# Side-chain changes in a minibinder for L-2-amino-thiazoline-4-carboxylic acid hydrolase

The target is L-2-amino-thiazoline-4-carboxylic acid hydrolase from unclassified Porphyromonadaceae, possibly one domain of it.

Target sequence: MEKENFFKDEKHSFSPMDSYRWIEQGVFGYLQEKSVLNDGEQSKFRDIYYQKFESALHRVEHLITSDPDRGNVSFVLTTVATFESFLALGITENKAILLTDNCINKPMYNYLVHGIKKQFDESADPFRTLVQSSKDREENYFGNSFEFERPIDDEYGYVLHIKRCLFHETLKVLDRRELQPILCEMDLAWINGIDHERHGMQFVRPVTFATGNTCQFWFIRREKLNKMEPG

Starting minibinder sequence: MKKEDKEKVKAVLEAQDRLEKKGYDDKDILLVMFARIQDELGPIGKKINFGSLDYTEDYKKILKKLRKQLKKLL

A model of the two together, with the target as the first chain:
Amino acid sequence: MEKENFFKDEKHSFSPMDSYRWIEQGVFGYLQEKSVLNDGEQSKFRDIYYQKFESALHRVEHLITSDPDRGNVSFVLTTVATFESFLALGITENKAILLTDNCINKPMYNYLVHGIKKQFDESADPFRTLVQSSKDREENYFGNSFEFERPIDDEYGYVLHIKRCLFHETLKVLDRRELQPILCEMDLAWINGIDHERHGMQFVRPVTFATGNTCQFWFIRREKLNKMEPG
Amino acid sequence: MKKEDKEKVKAVLEAQDRLEKKGYDDKDILLVMFARIQDELGPIGKKINFGSLDYTEDYKKILKKLRKQLKKLL
């Protein structure tokens, strides 16, 4: 069974709604596979989860102004509902954060890393491939509810500033900003697919909405090092 | 920290000095410095707290803060 490529798959592209549904299935699959909860608790978790999801949806519907927004907000709602379901079952906050992070981020990890690595291994210009796929996702996956700036966008560098993040805005309405790191961590999966020597590019994420007031992605084509210090 | 590791940190600091003396754009210097830290410092570079830097403002100030963190490793 071939793993799906998060950036591109000839069979289909992931929409935000596809991603949300896959992540949600991953949550319940992880709980079942790892026996985190006994059978009674798993049944209660599922009931509580959908109650929490629908309650949170009602509170944040005003943030949904487009089809991409629905999927992107729903991803946040899955994370919040998972966390609040653990709390409702009596699990401590620190343990609930850890379990929620595992439910959200572990099921996707291997697919994302493998797909990203394959995409760049097969690309004639991995830096260009990355920048073009990023711009496509900025416009078509994230859309107008995210605010982007591009202070560097040239042959050797691409720096993306996210000034407004719909995930962060959704967490603010729900008063669940402690979950921001979980949402931001998903990028570690695909970042770990980049080999800076073999792919001739590097990536730095100096700040996220979990650690500051923006989220920033910094990409450099490694040739820039030689150009600025030719040696 | 090992003596060899301190020499690597010193070399990275010297690279920042050379780039600044040449008058490159501060954004470009910062981008190149992130790449050098990853390449030349490896695990030592993980001690640099990139999250403590405020990337919404003057890149010259960010470079000063980065230099300060690098010097703390010496």
């Amino acid at each position: 069974m071939e793993k799906e490529n998060f950036f591109k798959d000839e069979k289909h592209s992931f929409s935000p709604m596809d991603s949300y549904r896959w992540i949600e299935q991953g949550v319940f699959g992880y709980l079942q596979e790892k026996s985190v909860l006994n059978d009674g608790e798993q049944s209660k978790f599922r009931d509580i989860y959908y109650q929490k999801f629908e309650s949170a949806l009602h509170r944040v519907e005003h943030l949904i102004t487009s089809d991409p927004d629905r999927g992107n907000v729903s991803f946040v709602l899955t994370t919040v509902a998972t966390f609040e379901s653990f709390l409702a079952l009596g699990i401590t906050e620190n343990k609930a954060i850890l379990l929620t992070d595992n439910c959200i981020n572990k099921p996707m990890y291997n697919y994302l890393v493998h797909g990203i690595k394959k995409q760049f291994d097969e690309s004639a210009d991995p830096f260009r491939t990355l920048v073009q796929s990023s711009k496509d996702r900025e416009e078509n996956y994230f859309g107008n509810s995210f605010e982007f700036e591009r202070p560097i966008d040239d042959e050797y560098g691409y720096v993306l500033h996210i000034k407004r993040c719909l995930f962060h805005e959704t967490l603010k309405v729900l008063d669940r900003r402690e979950l921001q790191p979980i949402l931001c961590e998903m990028d570690l999966a695909w970042i770990n697919g980049i080999d800076h020597e073999r792919h001739g590019m590097q990536f730095v994420r100096p700040v996220t909405f979990a650690t500051g007031n923006t989220c920033q992605f910094w990409f450099i084509r490694r040739e820039k090092l030689n150009k600025m210090e030719p040696g | 920290m090992k003596k060899e590791d301190k020499e690597k940190v010193k070399a990275v600091l010297e690279a920042q000095d050379r780039l600044e003396k040449k008058g490159y754009d501060d954004k470009d210097i910062l981008l190149v410095m992130f790449a050098r830290i990853q390449d030349e410092l490896g695990p030592i570079g993980k001690k640099i707290n990139f999250g403590s830097l405020d990337y919404t403002e003057d890149y010259k100030k960010i470079l000063k803060k980065l230099r300060k963190q690098l010097k703390k490793l010496l």

All structures and outcomes here are computed predictions, not experimental measurements.

Round 1. The binder takes D28M in helix 2 and Y59P in helix 4, and ranks worse. In the starting design, Asp28 forms a salt bridge with target Lys224 and rests against Met228, while Tyr59 only grazes target Pro151. The variant cannot be placed reliably on the target. Proline may disrupt helix 4, but the two mutations cannot be judged separately here. The starting design remains the template, the best design so far.

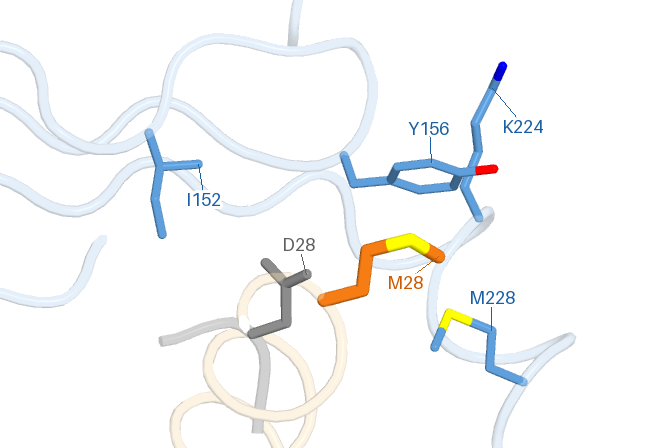
D28M near target Ile152, Tyr156, Lys224 and Met228, with the old side chain gray, the new one orange and target residues blue. Only one of the repeated predictions is pictured each time, with dashes for its possible hydrogen bonds; some don't hold up in repeat predictions, and the text doesn't count them.

Round 2. With F34M in helix 2, the design ranks far better. Phe34 lies against Val204 and Trp218 on the target's strands, and Met34 keeps both while also reaching Pro206 and Ile220. A flexible chain probably follows this hydrophobic surface more closely than a rigid ring. Elsewhere, binder Phe50 gains a backbone hydrogen bond to target Gln216 and binder Gln38 meets Val204, though binder Leu31 and Ala35 lose some packing. F34M enters the template.

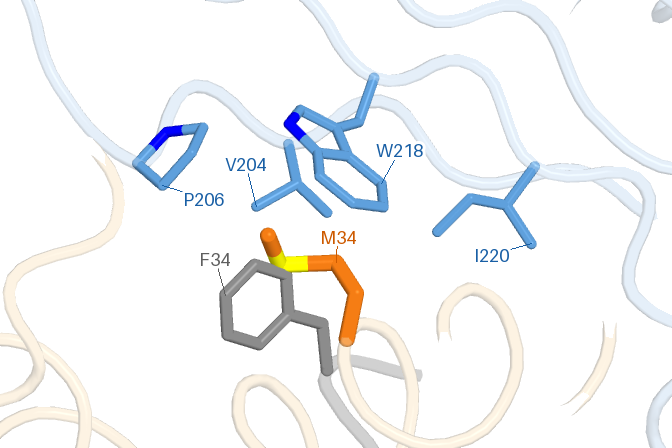
F34M with target Val204, Pro206, Trp218 and Ile220.

Round 3. G51Y, in a binder loop, is expected to hurt badly. Gly51 has only glancing contact with target Val207, Thr214 and Gln216, whereas Tyr51 packs against Asn213 and Thr214 and hydrogen-bonds to Asn213. The added contacts do not explain the drop. The loop may need a backbone shape that glycine adopts easily, or may have little room for a ring. Gly51 stays.

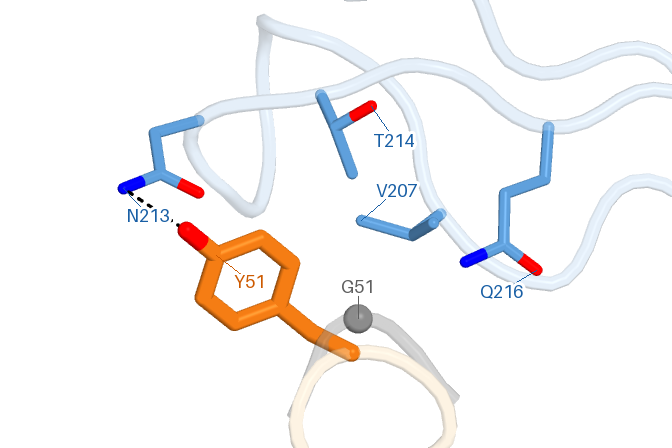
G51Y with target Val207, Asn213, Thr214 and Gln216.

Round 4. Pairing Y24K, in the loop before helix 2, with Q38L, in that helix, gives a design that ranks far worse. In the template, Tyr24 covers target Met228, and Gln38 hydrogen-bonds to target Gln202 and touches Val204. No dependable binding pose emerges for the variant. Lysine puts a charge beside a hydrophobic partner and leucine cannot form the side-chain hydrogen bond, so either could be responsible. Neither is kept.

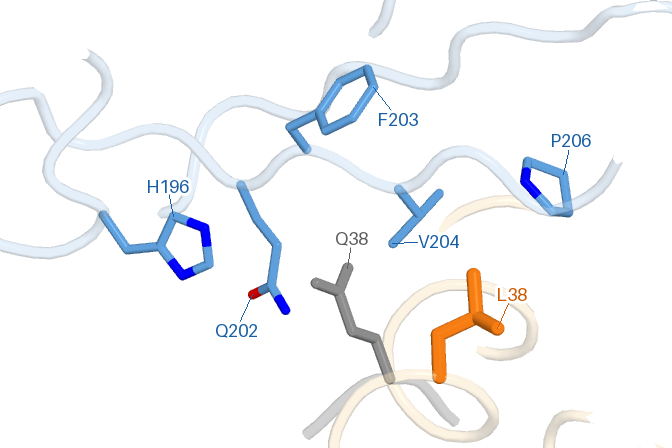
Q38L with target His196, Gln202, Phe203, Val204 and Pro206.

Round 5. D28M, now on its own, ranks better. In the current template, binder Asp28 touches target Met228 but sits close to the like charge of target Asp154. Met28 is neutral and packs against Tyr156, Leu225 and Met228, so the gain plausibly combines relief of repulsion with added hydrophobic contact. It also casts suspicion on the proline in round 1, although that template was different. D28M is carried forward.

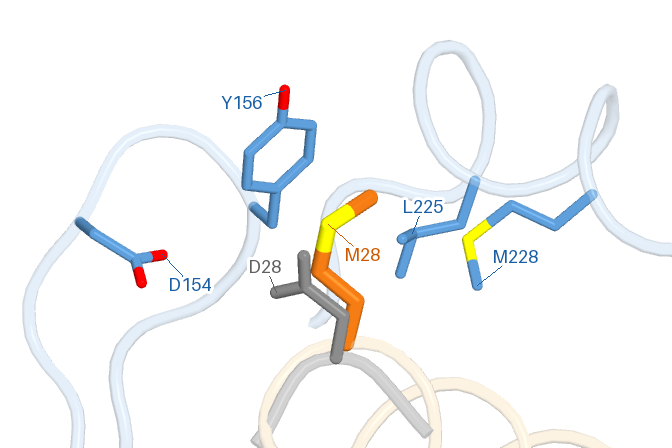
D28M with target Asp154, Tyr156, Leu225 and Met228.

Round 6. Two helix 2 mutations, R36K and Q38N, are together expected to help. Lys36 preserves the salt bridge that Arg36 makes with target Glu229 and adds packing against that residue. Asn38, one carbon shorter than glutamine, still rests on target Val204. Binder Lys27 loses a salt bridge to target Asp154. These small differences do not clearly account for the gain, and neither mutation can take sole credit. Both join the template.

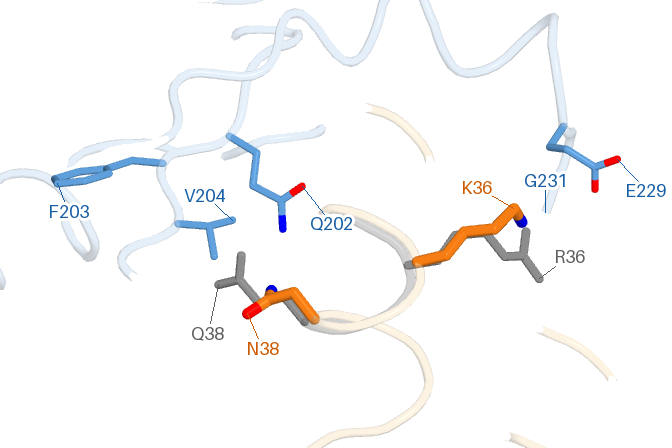
R36K and Q38N with target Gln202, Phe203, Val204, Glu229 and Gly231.

Round 7. The loop mutation Y55L leaves the ranking about the same. Leu55 meets the same target residues as Tyr55: Pro151, His161 and Trp218. Hydrophobic bulk therefore seems to matter more here than the ring or its hydroxyl. Other changes may offset one another, as binder Lys27 regains its salt bridge to target Asp154 while binder Tyr59 loses a hydrogen bond to the Pro151 backbone. The template keeps Tyr55.

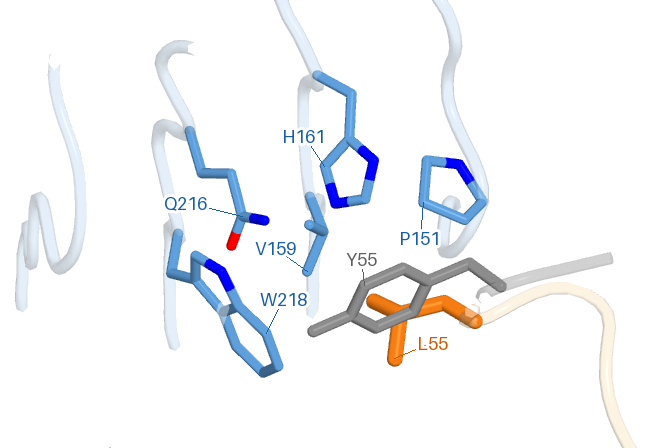
Y55L with target Pro151, Val159, His161, Gln216 and Trp218.

Round 8. When K27W is made in helix 2, the design ranks worse. Lys27 hydrogen-bonds to the backbone of target Pro151 and lies along Ile152. Trp27 gives up that bond and spreads over Ile152, Gly157, Val159, Trp218 and Ile220. The whole binder shifts, pulling its Met28 and Leu31 off target Tyr156, and Leu31 off Ile152 as well. The large ring appears to win its contacts at its neighbours' expense, and Lys27 is retained.

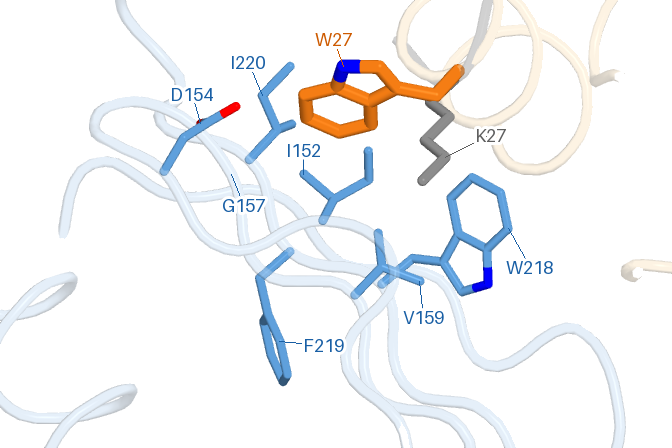
K27W, with the old binder laid onto the new pose, among target Ile152, Asp154, Gly157, Val159, Trp218, Phe219 and Ile220.

Round 9. L30I, also in helix 2, ranks far worse. Both isomers pack against target Trp218, and the only contact lost is between binder Tyr59 and target Ile152, which hardly explains so large a drop. Isoleucine branches right next to the backbone, so it suits a helix less well and may disturb the binder's own packing. Leu30 remains.

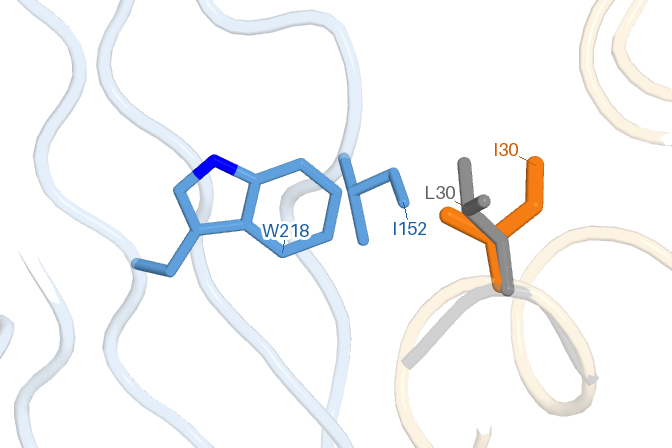
L30I with target Ile152 and Trp218.

Round 10. In the binder loop, G51F is expected to hurt severely. Where glycine merely brushes the target, Phe51 packs against Asn213 and Thr214, much as tyrosine does in round 3. Since both rings fare badly, tyrosine's hydroxyl is unlikely to be the cause. Bulk or the loss of glycine's backbone freedom would fit both results. The template is unchanged.

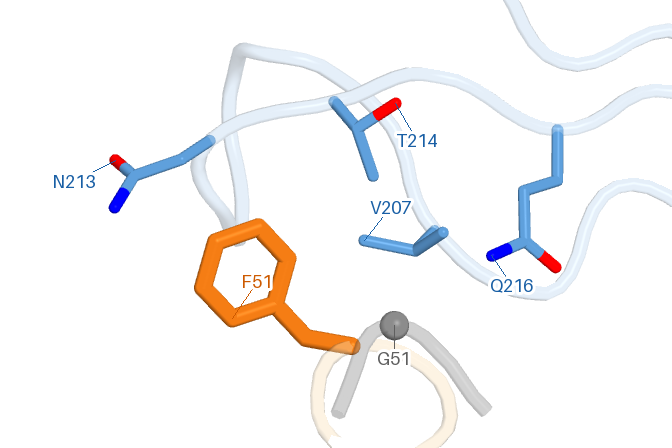
G51F with target Val207, Asn213, Thr214 and Gln216.

Round 11. The design carrying I29P and D39E, both in helix 2, ranks far worse. Ile29 scarcely reaches target Met228, while Asp39 hydrogen-bonds to target Gln202 and forms a salt bridge with Arg222. The variant's position on the target is too uncertain to read contacts from. Proline lacks the backbone NH that a helix needs and could kink the main binding helix, though the longer glutamate might also misplace its charge. Both are dropped.

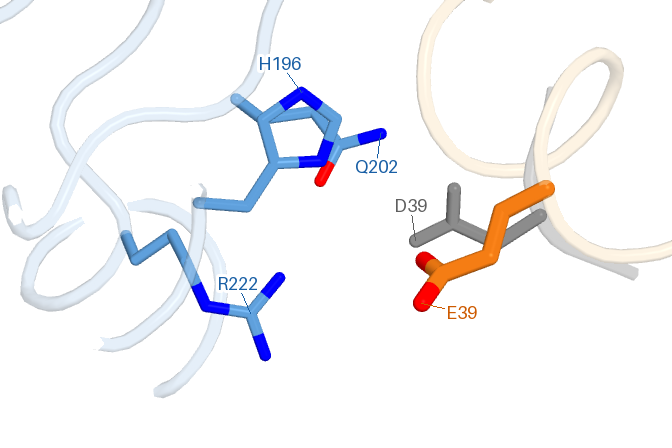
D39E with target His196, Gln202 and Arg222.

Round 12. E40N in helix 2 makes little difference to the ranking. Glu40 is only just within reach of target Gly231, and Asn40 has no consistent target partner. Binder Lys36 picks up a hydrogen bond to the backbone of target Glu229, without evident benefit. Position 40 seems peripheral enough for its charge to matter little, and the template keeps glutamate.

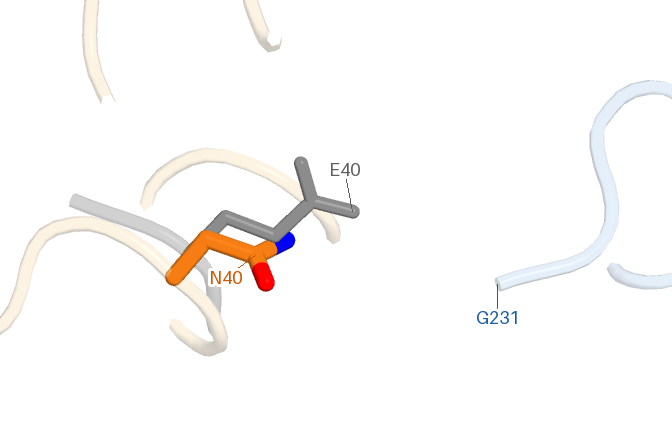
E40N beside target Gly231.

Round 13. Combining A35Q in helix 2 with Y59W in helix 4 is expected to hurt. Ala35 tucks against target Arg222, whereas Gln35 instead hydrogen-bonds to Asn226. Trp59 packs on target Pro151 and Ile152 but lacks the hydrogen bond from Tyr59 to the Pro151 backbone. Binder Leu31 also loses contact with target Leu225. Crowding at position 35 or the lost bond at 59 could each contribute, and neither mutation is adopted.

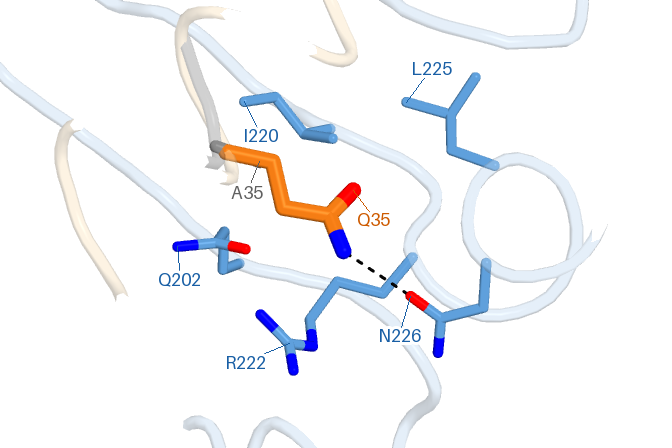
A35Q with target Gln202, Ile220, Arg222, Leu225 and Asn226.

Round 14. With R18K in helix 1, the design ranks about level with the template. Arg18 forms a salt bridge with target Glu229, but the shorter Lys18 holds no steady contact, and binder Leu19 also loses touch with Glu229. This bridge thus appears dispensable, perhaps because binder Lys36 already pairs with the same glutamate. Arg18 stays.

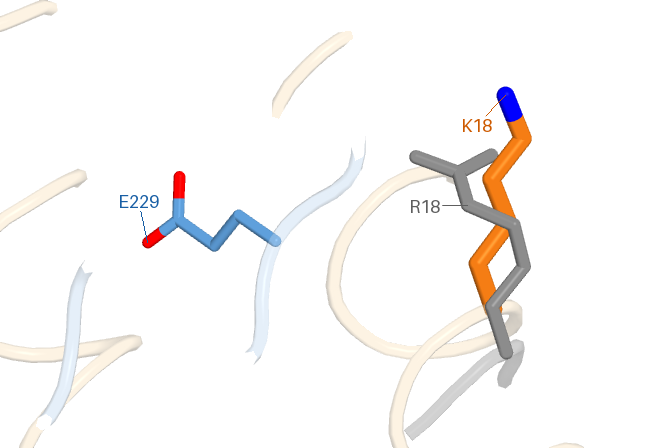
R18K beside target Glu229.

Round 15. M34F and A35N, neighbours in helix 2, together rank far worse. Phe34 keeps target Val204, Trp218 and Ile220 but loses the Pro206 contact that methionine makes. Asn35 extends beyond alanine's partner, target Arg222, to touch Ile220 and Leu225 and hydrogen-bond to Asn226. Meanwhile binder Leu19, Leu31 and Asn38 come away from target Met228, Trp218 and Val204, respectively. Round 2 suggests that restoring phenylalanine is costly, but asparagine's share is unknown. Neither is carried forward.

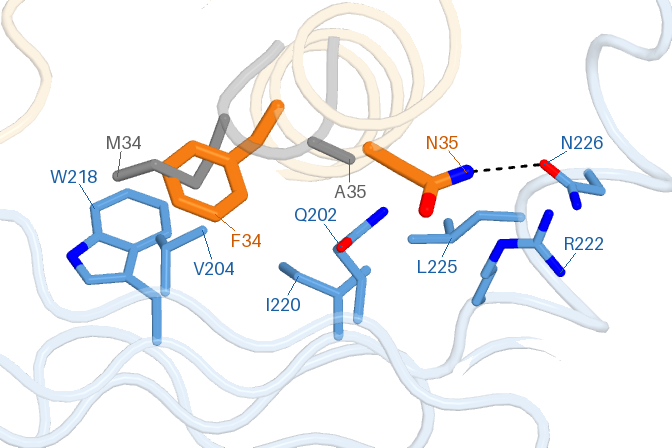
M34F and A35N with target Gln202, Val204, Trp218, Ile220, Arg222, Leu225 and Asn226.

Round 16. L19T in helix 1 and L31R in helix 2 yield a design that ranks far worse. Leu19 rests on target Met228 and Glu229, and Leu31 nestles among target Ile152, Tyr156, Gly157, Trp218 and Leu225. The prediction finds no convincing pose for the variant. Burying arginine's charge in that hydrophobic pocket is a likely cause, although the smaller, polar threonine may contribute. Both leucines are retained.

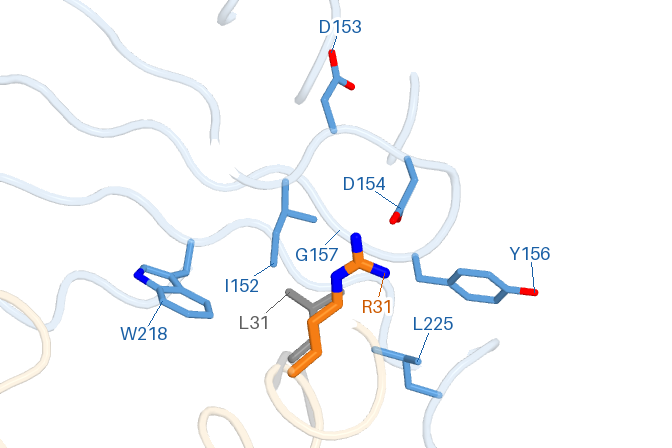
L31R, with the variant laid onto the earlier design's pose, among target Ile152, Asp153, Asp154, Tyr156, Gly157, Trp218 and Leu225.

The best design overall is the template from round 6, carrying D28M, F34M, R36K and Q38N. It ranks far better than the start, and its interface is predicted with confidence.

Final sequence: MKKEDKEKVKAVLEAQDRLEKKGYDDKMILLVMMAKINDELGPIGKKINFGSLDYTEDYKKILKKLRKQLKKLL

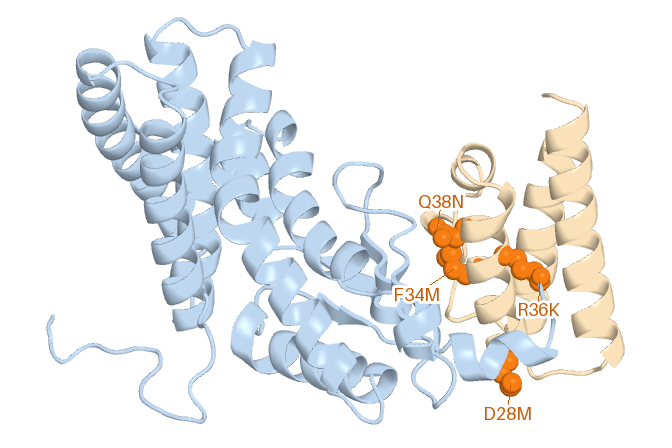
The final complex, with the target pale blue, the binder pale orange and the side chains that differ from the start as orange spheres.

For this target, the predictions favor a binder whose helix 2 lays flexible, nonpolar side chains across the hydrophobic surface around target Trp218 and Met228. The clearest preferences are for methionine at binder position 34, spanning target Val204, Pro206, Trp218 and Ile220, and methionine at 28, against target Tyr156 and Met228. Binder Leu30, Leu31 and Val32 complete this core, flanked by Leu19, Tyr24 and Phe50. Position 55 accepts either tyrosine or leucine.

Around the core, the favored design pairs binder Lys36 with target Glu229, and binder Asp39 with target Gln202 and Arg222. Binder Lys27 and Tyr59 hydrogen-bond to the target's Pro151 backbone, and binder Asn38 rests on target Val204. Positions 18 and 40 tolerate the polar replacements tried.

The predictions disfavor aromatic rings in place of binder Gly51, tryptophan at 27, isoleucine at 30 and aspartate at 28 near target Asp154. Helical prolines, a charge at 31 and larger residues in place of Ala35 also look risky, though each is tested only alongside another mutation. Throughout, added contacts look most useful when they leave the neighbouring packing largely intact.